# Fitting an antibody to a Rieske domain

How can an antibody grip a surface that mixes acidic side chains, exposed aromatic rings and bare backbone? Each polar group it covers gives up contact with water and needs a replacement partner. That is the problem posed by this site on a Rieske domain-containing protein from Gemmatimonadota.

Target sequence: MRWRRNYDMVDQNQSHVWTRVAGLDQCAPGNLLGVEADGLRIVLANVDGTIYALEDQCSHQDLPLSDGYLEDDQVECIYHGARFDACTGTATALPGIKPVTTFNVDIRGGDIYVEIAG

Starting antibody Fv: VH: QVQLVQSGAEVKKPGASVKVSCKASGYTFDIYTDHWVRQAPGQGLEWMGRIIFSSAVTKYAPRLQDRVTMTRDTSTSTVYMELSSLRSEDTAVYYCARIEPDPDVPGISEMYWGQGTTVTVSS VL: DVVMTQSPLSLPVTLGQPASISCKSSQSLYQSPTSSKLNWFQQRPGQSPRRLIYKATNRDSGVPDRFSGSGSGTDFTLKISRVEAEDVGVYYCMQNMRLPLTFGQGTRLEIK

Structure prediction before any mutation:
């Protein structure tokens, strides 16, 4: 086994809080869903049954990614024409576009939880 | 005020292709998405696809994917929709529609429509 | 594809009276508690379509306040509080939740 829990080795700062943001039935495969947790706007992306979570902000501006579309594993911003990988937040269509922050996701009893720094 | 101007009406024979242009007049940003929508006589609206102007990334309606191509020319700020292997059921008015972010109000977009281009396919 | 179903398809209305148009989607268009990915368009005779409402409830720029949108999820309504002669035309709902974008069949509004 070649994996390590980097969380155990490097994270010495803050406790993280898991916040329920939606029911799984609210974010069907192929859809984006805008939610809010602890004052943060978050977009959920359901890529073939896997939920990813990104900051609901196109290029660090107050322009919601949740207004856009999910195409396969790419989130498309209707405001800038930028596309972001749902898993990594990395810009994939335009050079020089900064990545969007991502969050860890856990599915608990049919509910979507997102890990937020507390 | 932004105005989208489309190329003129076309009459085509079955099996031909048509290429319709759409160009903004007036001031506009270069960050926008152009959609193409068609309307057969007496019928509703059908989405054909869209092109993201800055990247030229396209997505087409699955029913048309094998016959439609959308392109753009950055030097003239013009988008094009080309439909090949025309059939009589492709007779329609073809519209371009542009979605553009409002530069002053976050989360708001403006939408503009071209005047429409009539394409008639007859034997 | 998301199927959009409008009713009625034909809507004769007396000038000055209210009008109401229903739109149902085959899948949820829910974006947030205050927003769904549902748009309303007006097409006057011989003209291009014009967006009236976006995000189910927000009037587009320059749209009179007699137009209002309501609903969430799968059931949506466009209302005109007092119909005017210039409101004659066909009204379409459209979803922008998923590609391909899809429209309802249209509701033809006429003054009787």
């Amino acid at each position: 086994m070649r994996w390590r829990r980097n969380y155990d080795m490097v994270d010495q700062n803050q406790s993280h809080v898991w916040t329920r943001v939606a029911g799984l039935d609210q974010c069907a495969p192929g859809n984006l869903l805008g939610v809010e947790a602890d004052g943060l706007r978050i977009v959920l992306a359901n890529v073939d049954g896997t939920i990813y979570a990104l900051e609901d902000q196109c290029s660090h501006q107050d322009l919601p990614l949740s207004d856009g579309y999910l195409e396969d594993d790419q989130v498309e911003c209707i405001y800038h024409g930028a596309r972001f990988d749902a898993c990594t937040g990395t810009a994939t269509a335009l050079p020089g576009i900064k990545p969007v922050t991502t969050f860890n996701v856990d599915i608990r009893g049919g509910d979507i939880y997102v890990e937020i720094a507390g | 005020q932004v105005q989208l101007v489309q190329s003129g009406a076309e009459v085509k024979k079955p099996g031909a292709s048509v290429k319709v242009s759409c160009k903004a007049s007036g001031y506009t940003f270069d960050i926008y998405t152009d959609h193409w929508v068609r309307q057969a006589p007496g019928q509703g609206l059908e989405w054909m696809g869209r092109i993201i102007f800055s990247s030229a990334v396209t997505k087409y309606a699955p029913r048309l994917q094998d016959r439609v191509t959308m392109t753009r020319d950055t030097s003239t700020s013009t988008v094009y929709m080309e439909l090949s292997s025309l059939r009589s059921e492709d007779t329609a008015v073809y519209y371009c529609a542009r979605i553009e972010p409002d530069p002053d109000v976050p989360g708001i977009s403006e939408m503009y429509w071209g005047q429409g281009t009539t394409v008639t396919v007859s034997s | 594809d998301v199927v959009m179903t409008q009713s009625p398809l034909s809507l004769p209305v007396t000038l000055g009276q209210p009008a109401s148009i229903s739109c149902k989607s085959s899948q949820s268009l829910y974006q947030s508690p205050t927003s769904s990915k549902l748009n309303w368009f007006q097409q006057r005779p011989g003209q291009s379509p014009r967006r009236l409402i976006y995000k189910a409830t927000n009037r587009d720029s320059g749209v009179p306040d007699r137009f209002s949108g309501s609903g969430s999820g799968t059931d949506f309504t466009l209302k005109i509080s007092r119909v005017e002669a210039e409101d004659v035309g066909v009204y379409y709902c459209m979803q922008n939740m998923r590609l391909p974008l899809t429209f309802g069949q249209g509701t033809r509004l006429e003054i009787k």

All structures and effects on binding described here come from computer prediction, not laboratory measurement. Antibody residues carry H: (heavy chain) or L: (light chain) and are numbered sequentially along each chain; target residues have no prefix. Each candidate is built on and compared with the working design, the best so far.

## The aromatic patches and the light chain's first loop

Q: What comes of H:Pro101→Met + L:Lys55→His + L:Arg98→Trp + L:Leu99→Ile? The proline rests on Tyr79, the lysine pairs with Asp67, the arginine hydrogen-bonds to the Pro29 backbone, and the leucine lies against Tyr69.

A: The candidate ranks worse, so the starting design stays. No reliable placement on the target emerges. Losing the salt bridge or the backbone bond could matter, but no single change can be blamed.

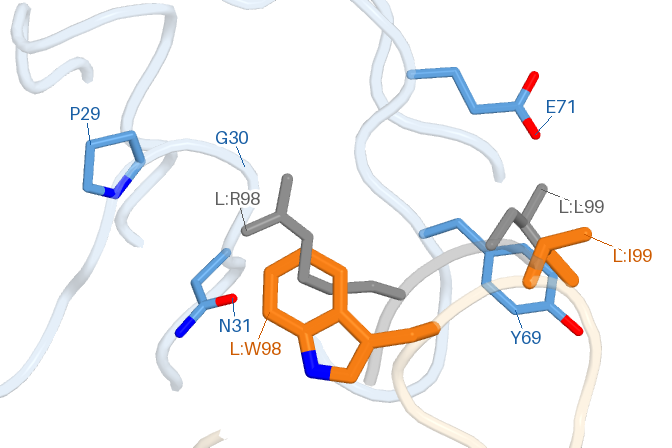
L:Arg98→Trp + L:Leu99→Ile near Pro29, Asn31 and Tyr69, with old side chains gray, new ones orange and target residues blue. These views use one predicted model apiece and draw its polar contacts as dashes; the text follows the consensus of the predictions, so the two can differ.

Q: How does H:Ile31→Gln + L:Gln31→Lys fare? The isoleucine touches His80, while L:Gln31 bonds to Ser66 and Asp67 and pairs backbone to backbone with Gly34.

A: Predicted affinity falls, and both changes are dropped. Lysine might seem suited to Asp67, but the modelled complex is too uncertain to show what either new residue does.

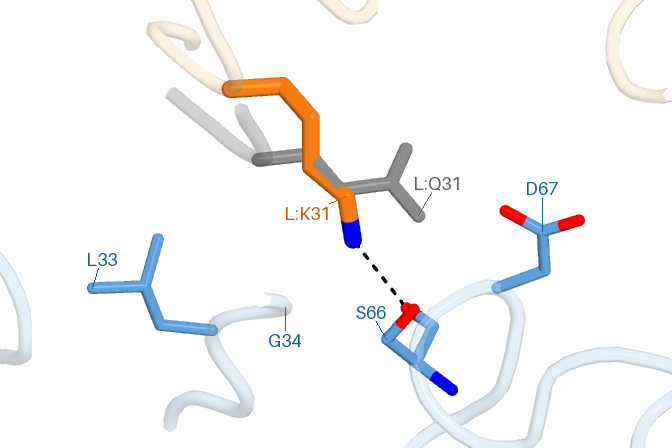
L:Gln31→Lys beside Gly34, Ser66 and Asp67.

Q: What about L:Tyr30→Leu, replacing a ring that leans on Leu33?

A: This is predicted to be helpful and enters the working design. Leucine settles against Gln26, although L:Gln31 loses its bond to the Ser66 backbone. The smaller nonpolar side chain probably fits this spot more easily.

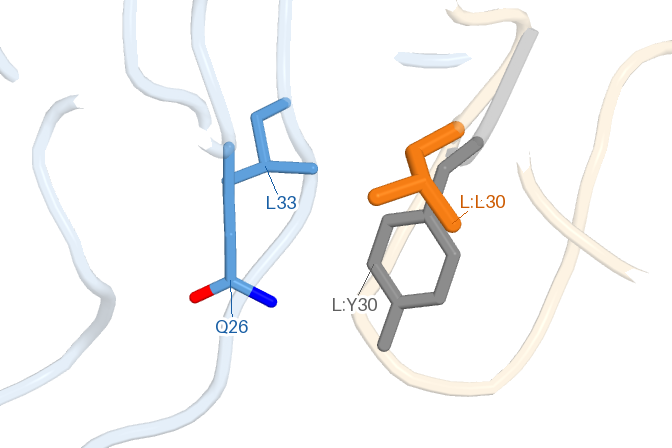
L:Tyr30→Leu with Gln26 and Leu33.

## The charged residues and nearby backbone

Q: What does H:Arg50→Tyr + H:Pro106→Asp do? The arginine forms a salt bridge with Glu76; the proline only grazes Asp62 and Pro64.

A: Predicted affinity rises, and both are carried forward. H:Tyr50 meets Tyr69, and H:Asp106 pairs with Arg41 despite the like charge of nearby Asp62. H:Lys59 picks up Glu76, and H:Val57 reaches Gly81. New packing or new charge pairing could explain the gain.

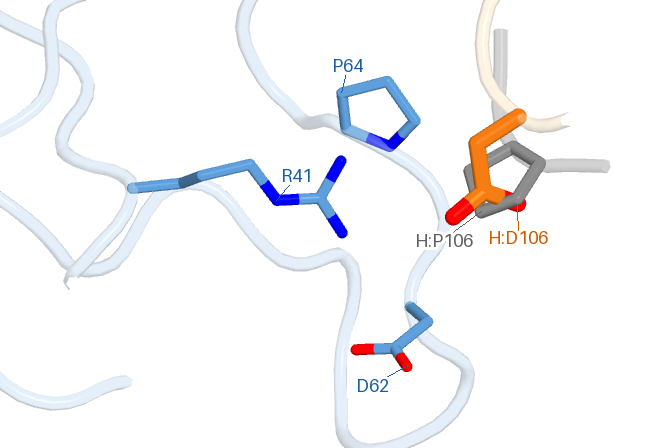
H:Pro106→Asp among Arg41, Asp62 and Pro64.

Q: And H:Ile52→Ser + L:Gln31→Trp? The isoleucine covers Ile78 and His80, and the glutamine bonds to Gly34 and Asp67.

A: The pair is predicted to be harmful and is set aside. Serine bonds to the Tyr79 backbone, while tryptophan keeps the Gly34 link and engages Ser66. These contacts apparently fail to repay the lost nonpolar packing and Asp67 bond.

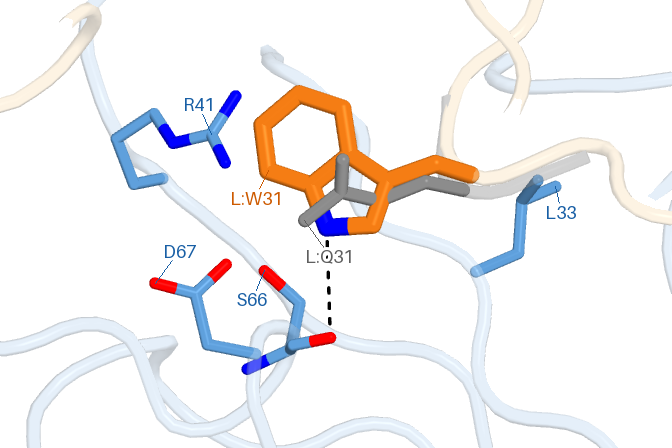
L:Gln31→Trp near Leu33, Ser66 and Asp67.

Q: What follows from L:Arg98→Gln? Here the arginine bonds to the Pro29 backbone and Asn31 while lying against Gly30.

A: The change is predicted to be harmless but brings no clear gain, so arginine stays. Glutamine makes the same contacts, and L:Gln27 and L:Ser28 gain bonds to Asn31. Positive charge seems unnecessary here.

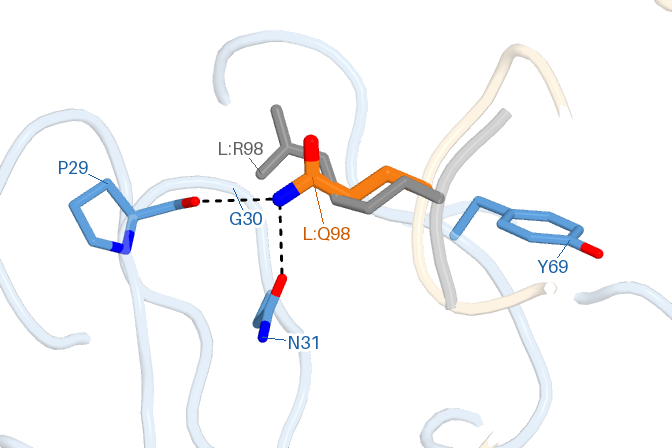
L:Arg98→Gln beside Pro29, Gly30 and Asn31.

Q: Where does H:Ser54→Arg + L:Leu30→Arg rank? The serine scarcely reaches Tyr79 and His80, whereas the leucine sits on Gln26.

A: It ranks worse and is discarded. H:Arg54 merely brushes His80, and L:Arg30 skims Gln26, Leu32 and Leu33. Neither finds a salt bridge, so the leucine's packing is likely surrendered for nothing.

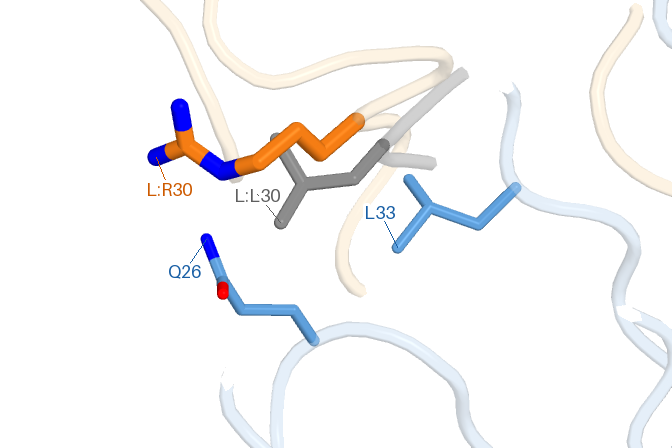
L:Leu30→Arg with Gln26 and Leu33.

Q: What happens with H:Ile52→Leu + L:Gln31→Leu + L:Lys37→Tyr + L:Arg98→Leu? The isoleucine contacts Ile78 and His80. The glutamine bonds to Gly34 and Asp67, the lysine to the Ser66 and Gly68 backbone, and the arginine to Pro29 and Asn31.

A: Predicted affinity falls sharply, and nothing is kept. The model gives no trustworthy arrangement. Removing so many hydrogen-bond donors plausibly leaves the target's polar groups unsatisfied.

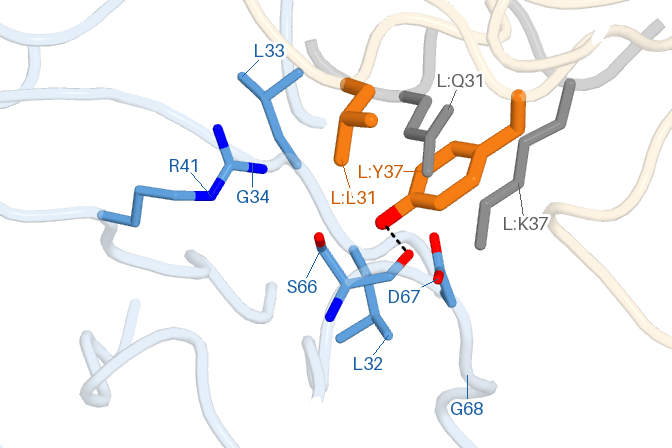
L:Gln31→Leu + L:Lys37→Tyr around Gly34, Ser66, Asp67 and Gly68.

Q: How about H:Tyr50→Arg + H:Ser55→Gly + L:Leu30→His + L:Gln31→Arg? In order, the old residues touch Tyr69, the His80 backbone and Leu94, Gln26, and Gly34 and Asp67.

A: The combination is predicted to be damaging, leaving the working design as it is. H:Arg50 pairs with Glu76, which H:Lys59 releases, and L:Arg31 pairs with Asp67. H:Gly55 and L:His30 hardly touch the target, and their lost contacts may outweigh the new salt bridges.

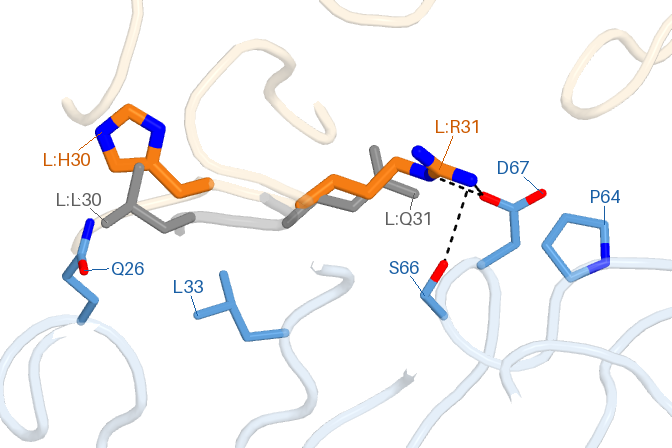
L:Gln31→Arg + L:Leu30→His near Gln26, Leu33, Ser66 and Asp67.

Q: What results from H:Tyr50→Arg + H:Lys59→Arg + L:Arg98→Gln + L:Leu101→Trp? The tyrosine and leucine both touch Tyr69, the lysine bridges Glu71 and Glu76, and the arginine spans Pro29 to Asn31.

A: This candidate ranks better and becomes the working design. Both new arginines pair with Glu76, and H:Arg59 also holds Glu71. L:Trp101 hydrogen-bonds to Tyr69. L:Gln98 preserves its predecessor's contacts, while L:Gln27 gains bonds to Pro29 and Asn31, and L:Ser28 to Asn31. The richer polar network may be responsible, though no change can take sole credit.

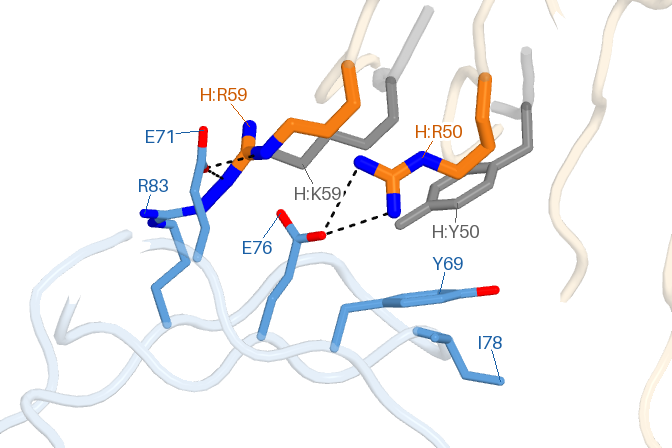
H:Lys59→Arg + H:Tyr50→Arg with Tyr69, Glu71, Glu76 and Arg83.

## Around the target's Tyr79 and Tyr69

Q: Does H:Ile31→Val matter, given that the isoleucine now rests on Tyr79?

A: It is predicted to be tolerated, ranking about the same, and is not adopted. Valine still reaches Tyr79, and elsewhere L:Lys55 pairs with Asp67. Isoleucine's extra carbon appears to add little.

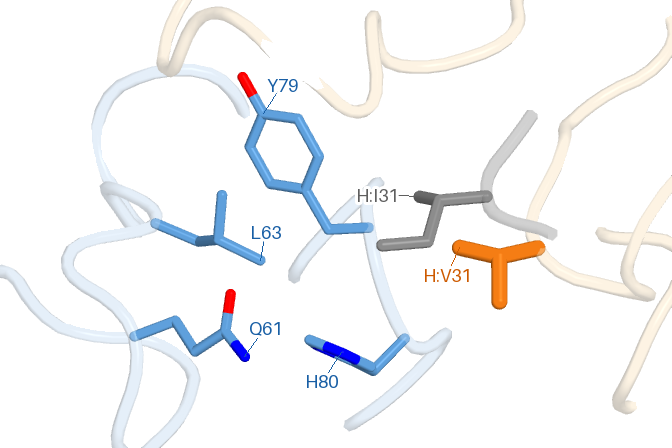
H:Ile31→Val near Tyr79 and His80.

Q: What is the effect of L:Asn96→Ile, where the asparagine makes only glancing contact with Tyr69?

A: Predicted affinity falls, so asparagine remains. Isoleucine does little more than brush Tyr69 and Ile78, yet the antibody shifts: H:Arg59 loses Glu76 and L:Gln27 loses its Pro29 bond. The asparagine may help set the binding orientation.

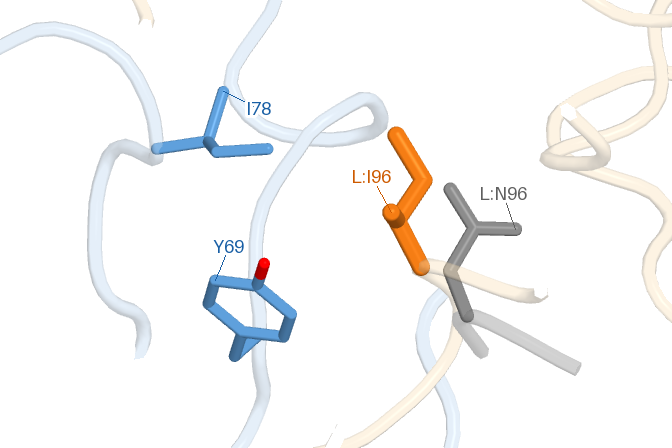
L:Asn96→Ile beside Tyr69 and Ile78.

## The target's Pro29 to Asn31 segment

Q: How does L:Ser28→Lys turn out? The serine is linked to Asn31 by a backbone hydrogen bond.

A: It ranks worse and is left behind. Lysine sits at the fringe of Asp25 and Asn31 without forming a salt bridge. The L:Gln27 bond to Pro29 and the H:Arg59 bridge to Glu76 also disappear, suggesting that the long side chain disturbs how the antibody sits.

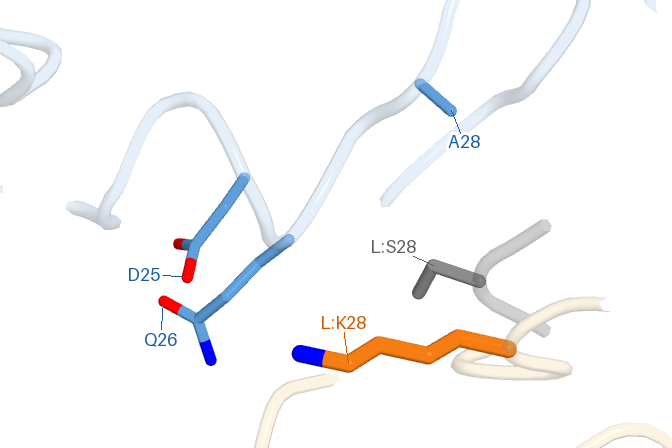
L:Ser28→Lys near Asp25, Gln26 and Ala28.

Q: What does L:Gln98→Trp bring? The glutamine lies on Gly30 and bonds to Asn31 and the Pro29 backbone.

A: The change is predicted to be very damaging and is rejected. Tryptophan covers Gly30 and Asn31 but makes neither bond, and L:Gln27 and L:Ser28 lose theirs to this segment. Bulk seems a poor substitute for well-placed polar groups.

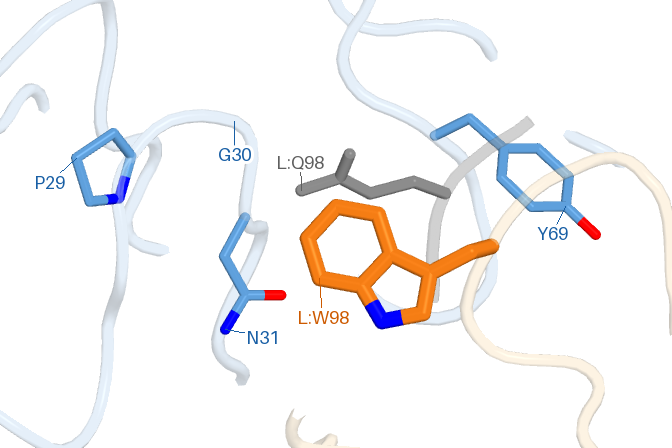
L:Gln98→Trp with Pro29, Gly30 and Asn31.

Q: And L:Gln98→Ser, which puts a small polar residue at the same Pro29 to Asn31 contact?

A: This ranks far worse, and glutamine stays. Serine makes only faint contact with Tyr69, and L:Gln27 loses its Pro29 bond. Polarity is apparently insufficient without reach.

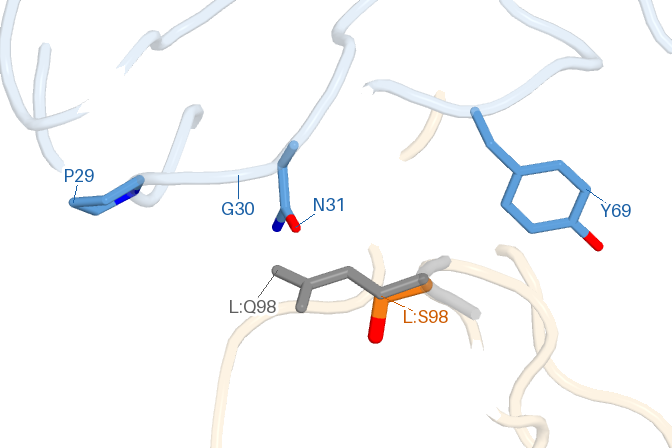
L:Gln98→Ser with Pro29, Gly30, Asn31 and Tyr69.

Q: What of L:Met97→Ile, where the methionine presses against Asn31?

A: It is predicted to be advantageous and joins the working design. Isoleucine also contacts Asn31, while L:Lys37 loses its bonds to the Ser66 and Gly68 backbone. The contacts do not explain the gain; perhaps a stiffer, branched side chain costs less to hold in place.

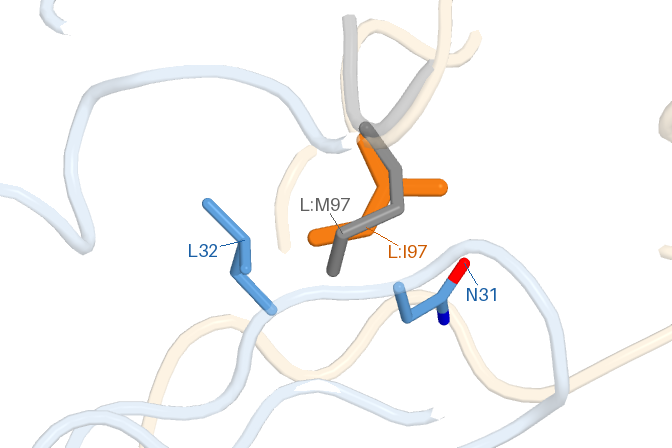
L:Met97→Ile beside Asn31 and Leu32.

Q: How does L:Gln98→Arg fare in this setting, with the glutamine still engaging Pro29, Gly30 and Asn31?

A: Predicted affinity falls, so glutamine is retained. Arginine keeps Pro29 and Gly30 but misses Asn31, and L:Gln27 loses its Pro29 bond. The two residues ranked alike earlier, when both reached Asn31, so the preference probably depends on their surroundings.

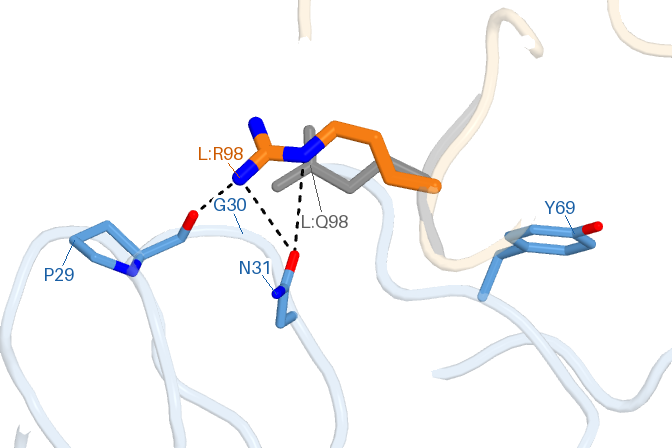
L:Gln98→Arg near Pro29, Gly30 and Asn31.

## The whole interface

The best design overall is the one completed by L:Met97→Ile, and it ranks far better than the start. It carries H:Lys59→Arg + H:Pro106→Asp + L:Tyr30→Leu + L:Met97→Ile + L:Arg98→Gln + L:Leu101→Trp, and its interface is predicted with confidence.

Final sequence: VH: QVQLVQSGAEVKKPGASVKVSCKASGYTFDIYTDHWVRQAPGQGLEWMGRIIFSSAVTRYAPRLQDRVTMTRDTSTSTVYMELSSLRSEDTAVYYCARIEPDPDVDGISEMYWGQGTTVTVSS VL: DVVMTQSPLSLPVTLGQPASISCKSSQSLLQSPTSSKLNWFQQRPGQSPRRLIYKATNRDSGVPDRFSGSGSGTDFTLKISRVEAEDVGVYYCMQNIQLPWTFGQGTRLEIK

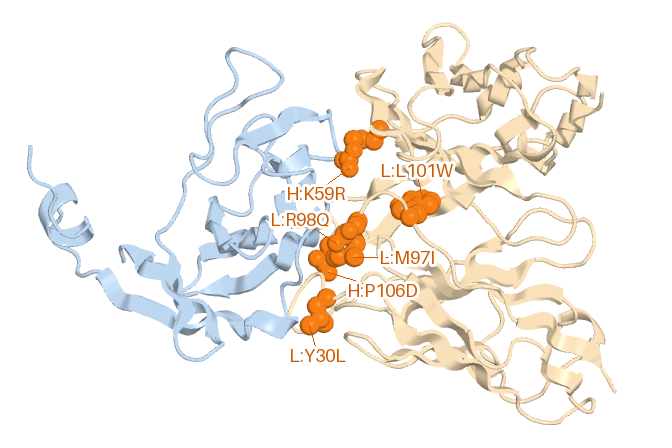
The final complex, with the target pale blue, the antibody pale orange and side chains that differ from the start as orange spheres.

Along Pro29 to Asn31, the predictions favor hydrogen bonds with suitable reach: L:Gln98, supported by L:Gln27 and a small L:Ser28. Beside these they favor compact nonpolar side chains, L:Leu30 on Gln26 and L:Ile97 on Asn31.

Elsewhere the evidence comes mostly from modelled contacts and combined changes. The favored design meets Glu71 and Glu76 with positive charge from H:Arg59, joined at Glu76 by H:Arg50. It surrounds Tyr69 with L:Asn96, L:Leu99 and L:Trp101, and offers Asp67 the donors L:Gln31 and L:Lys37. Nonpolar H:Ile31 (or valine), H:Ile52, H:Pro101 and H:Pro103 cover Ile78 to His80, with H:Ser55 bonding to the backbone there.

The predictions argue against a bulky aromatic or a short side chain in place of L:Gln98, against adding positive charges that find no partner, and against trading the light chain's polar contacts for hydrophobic bulk.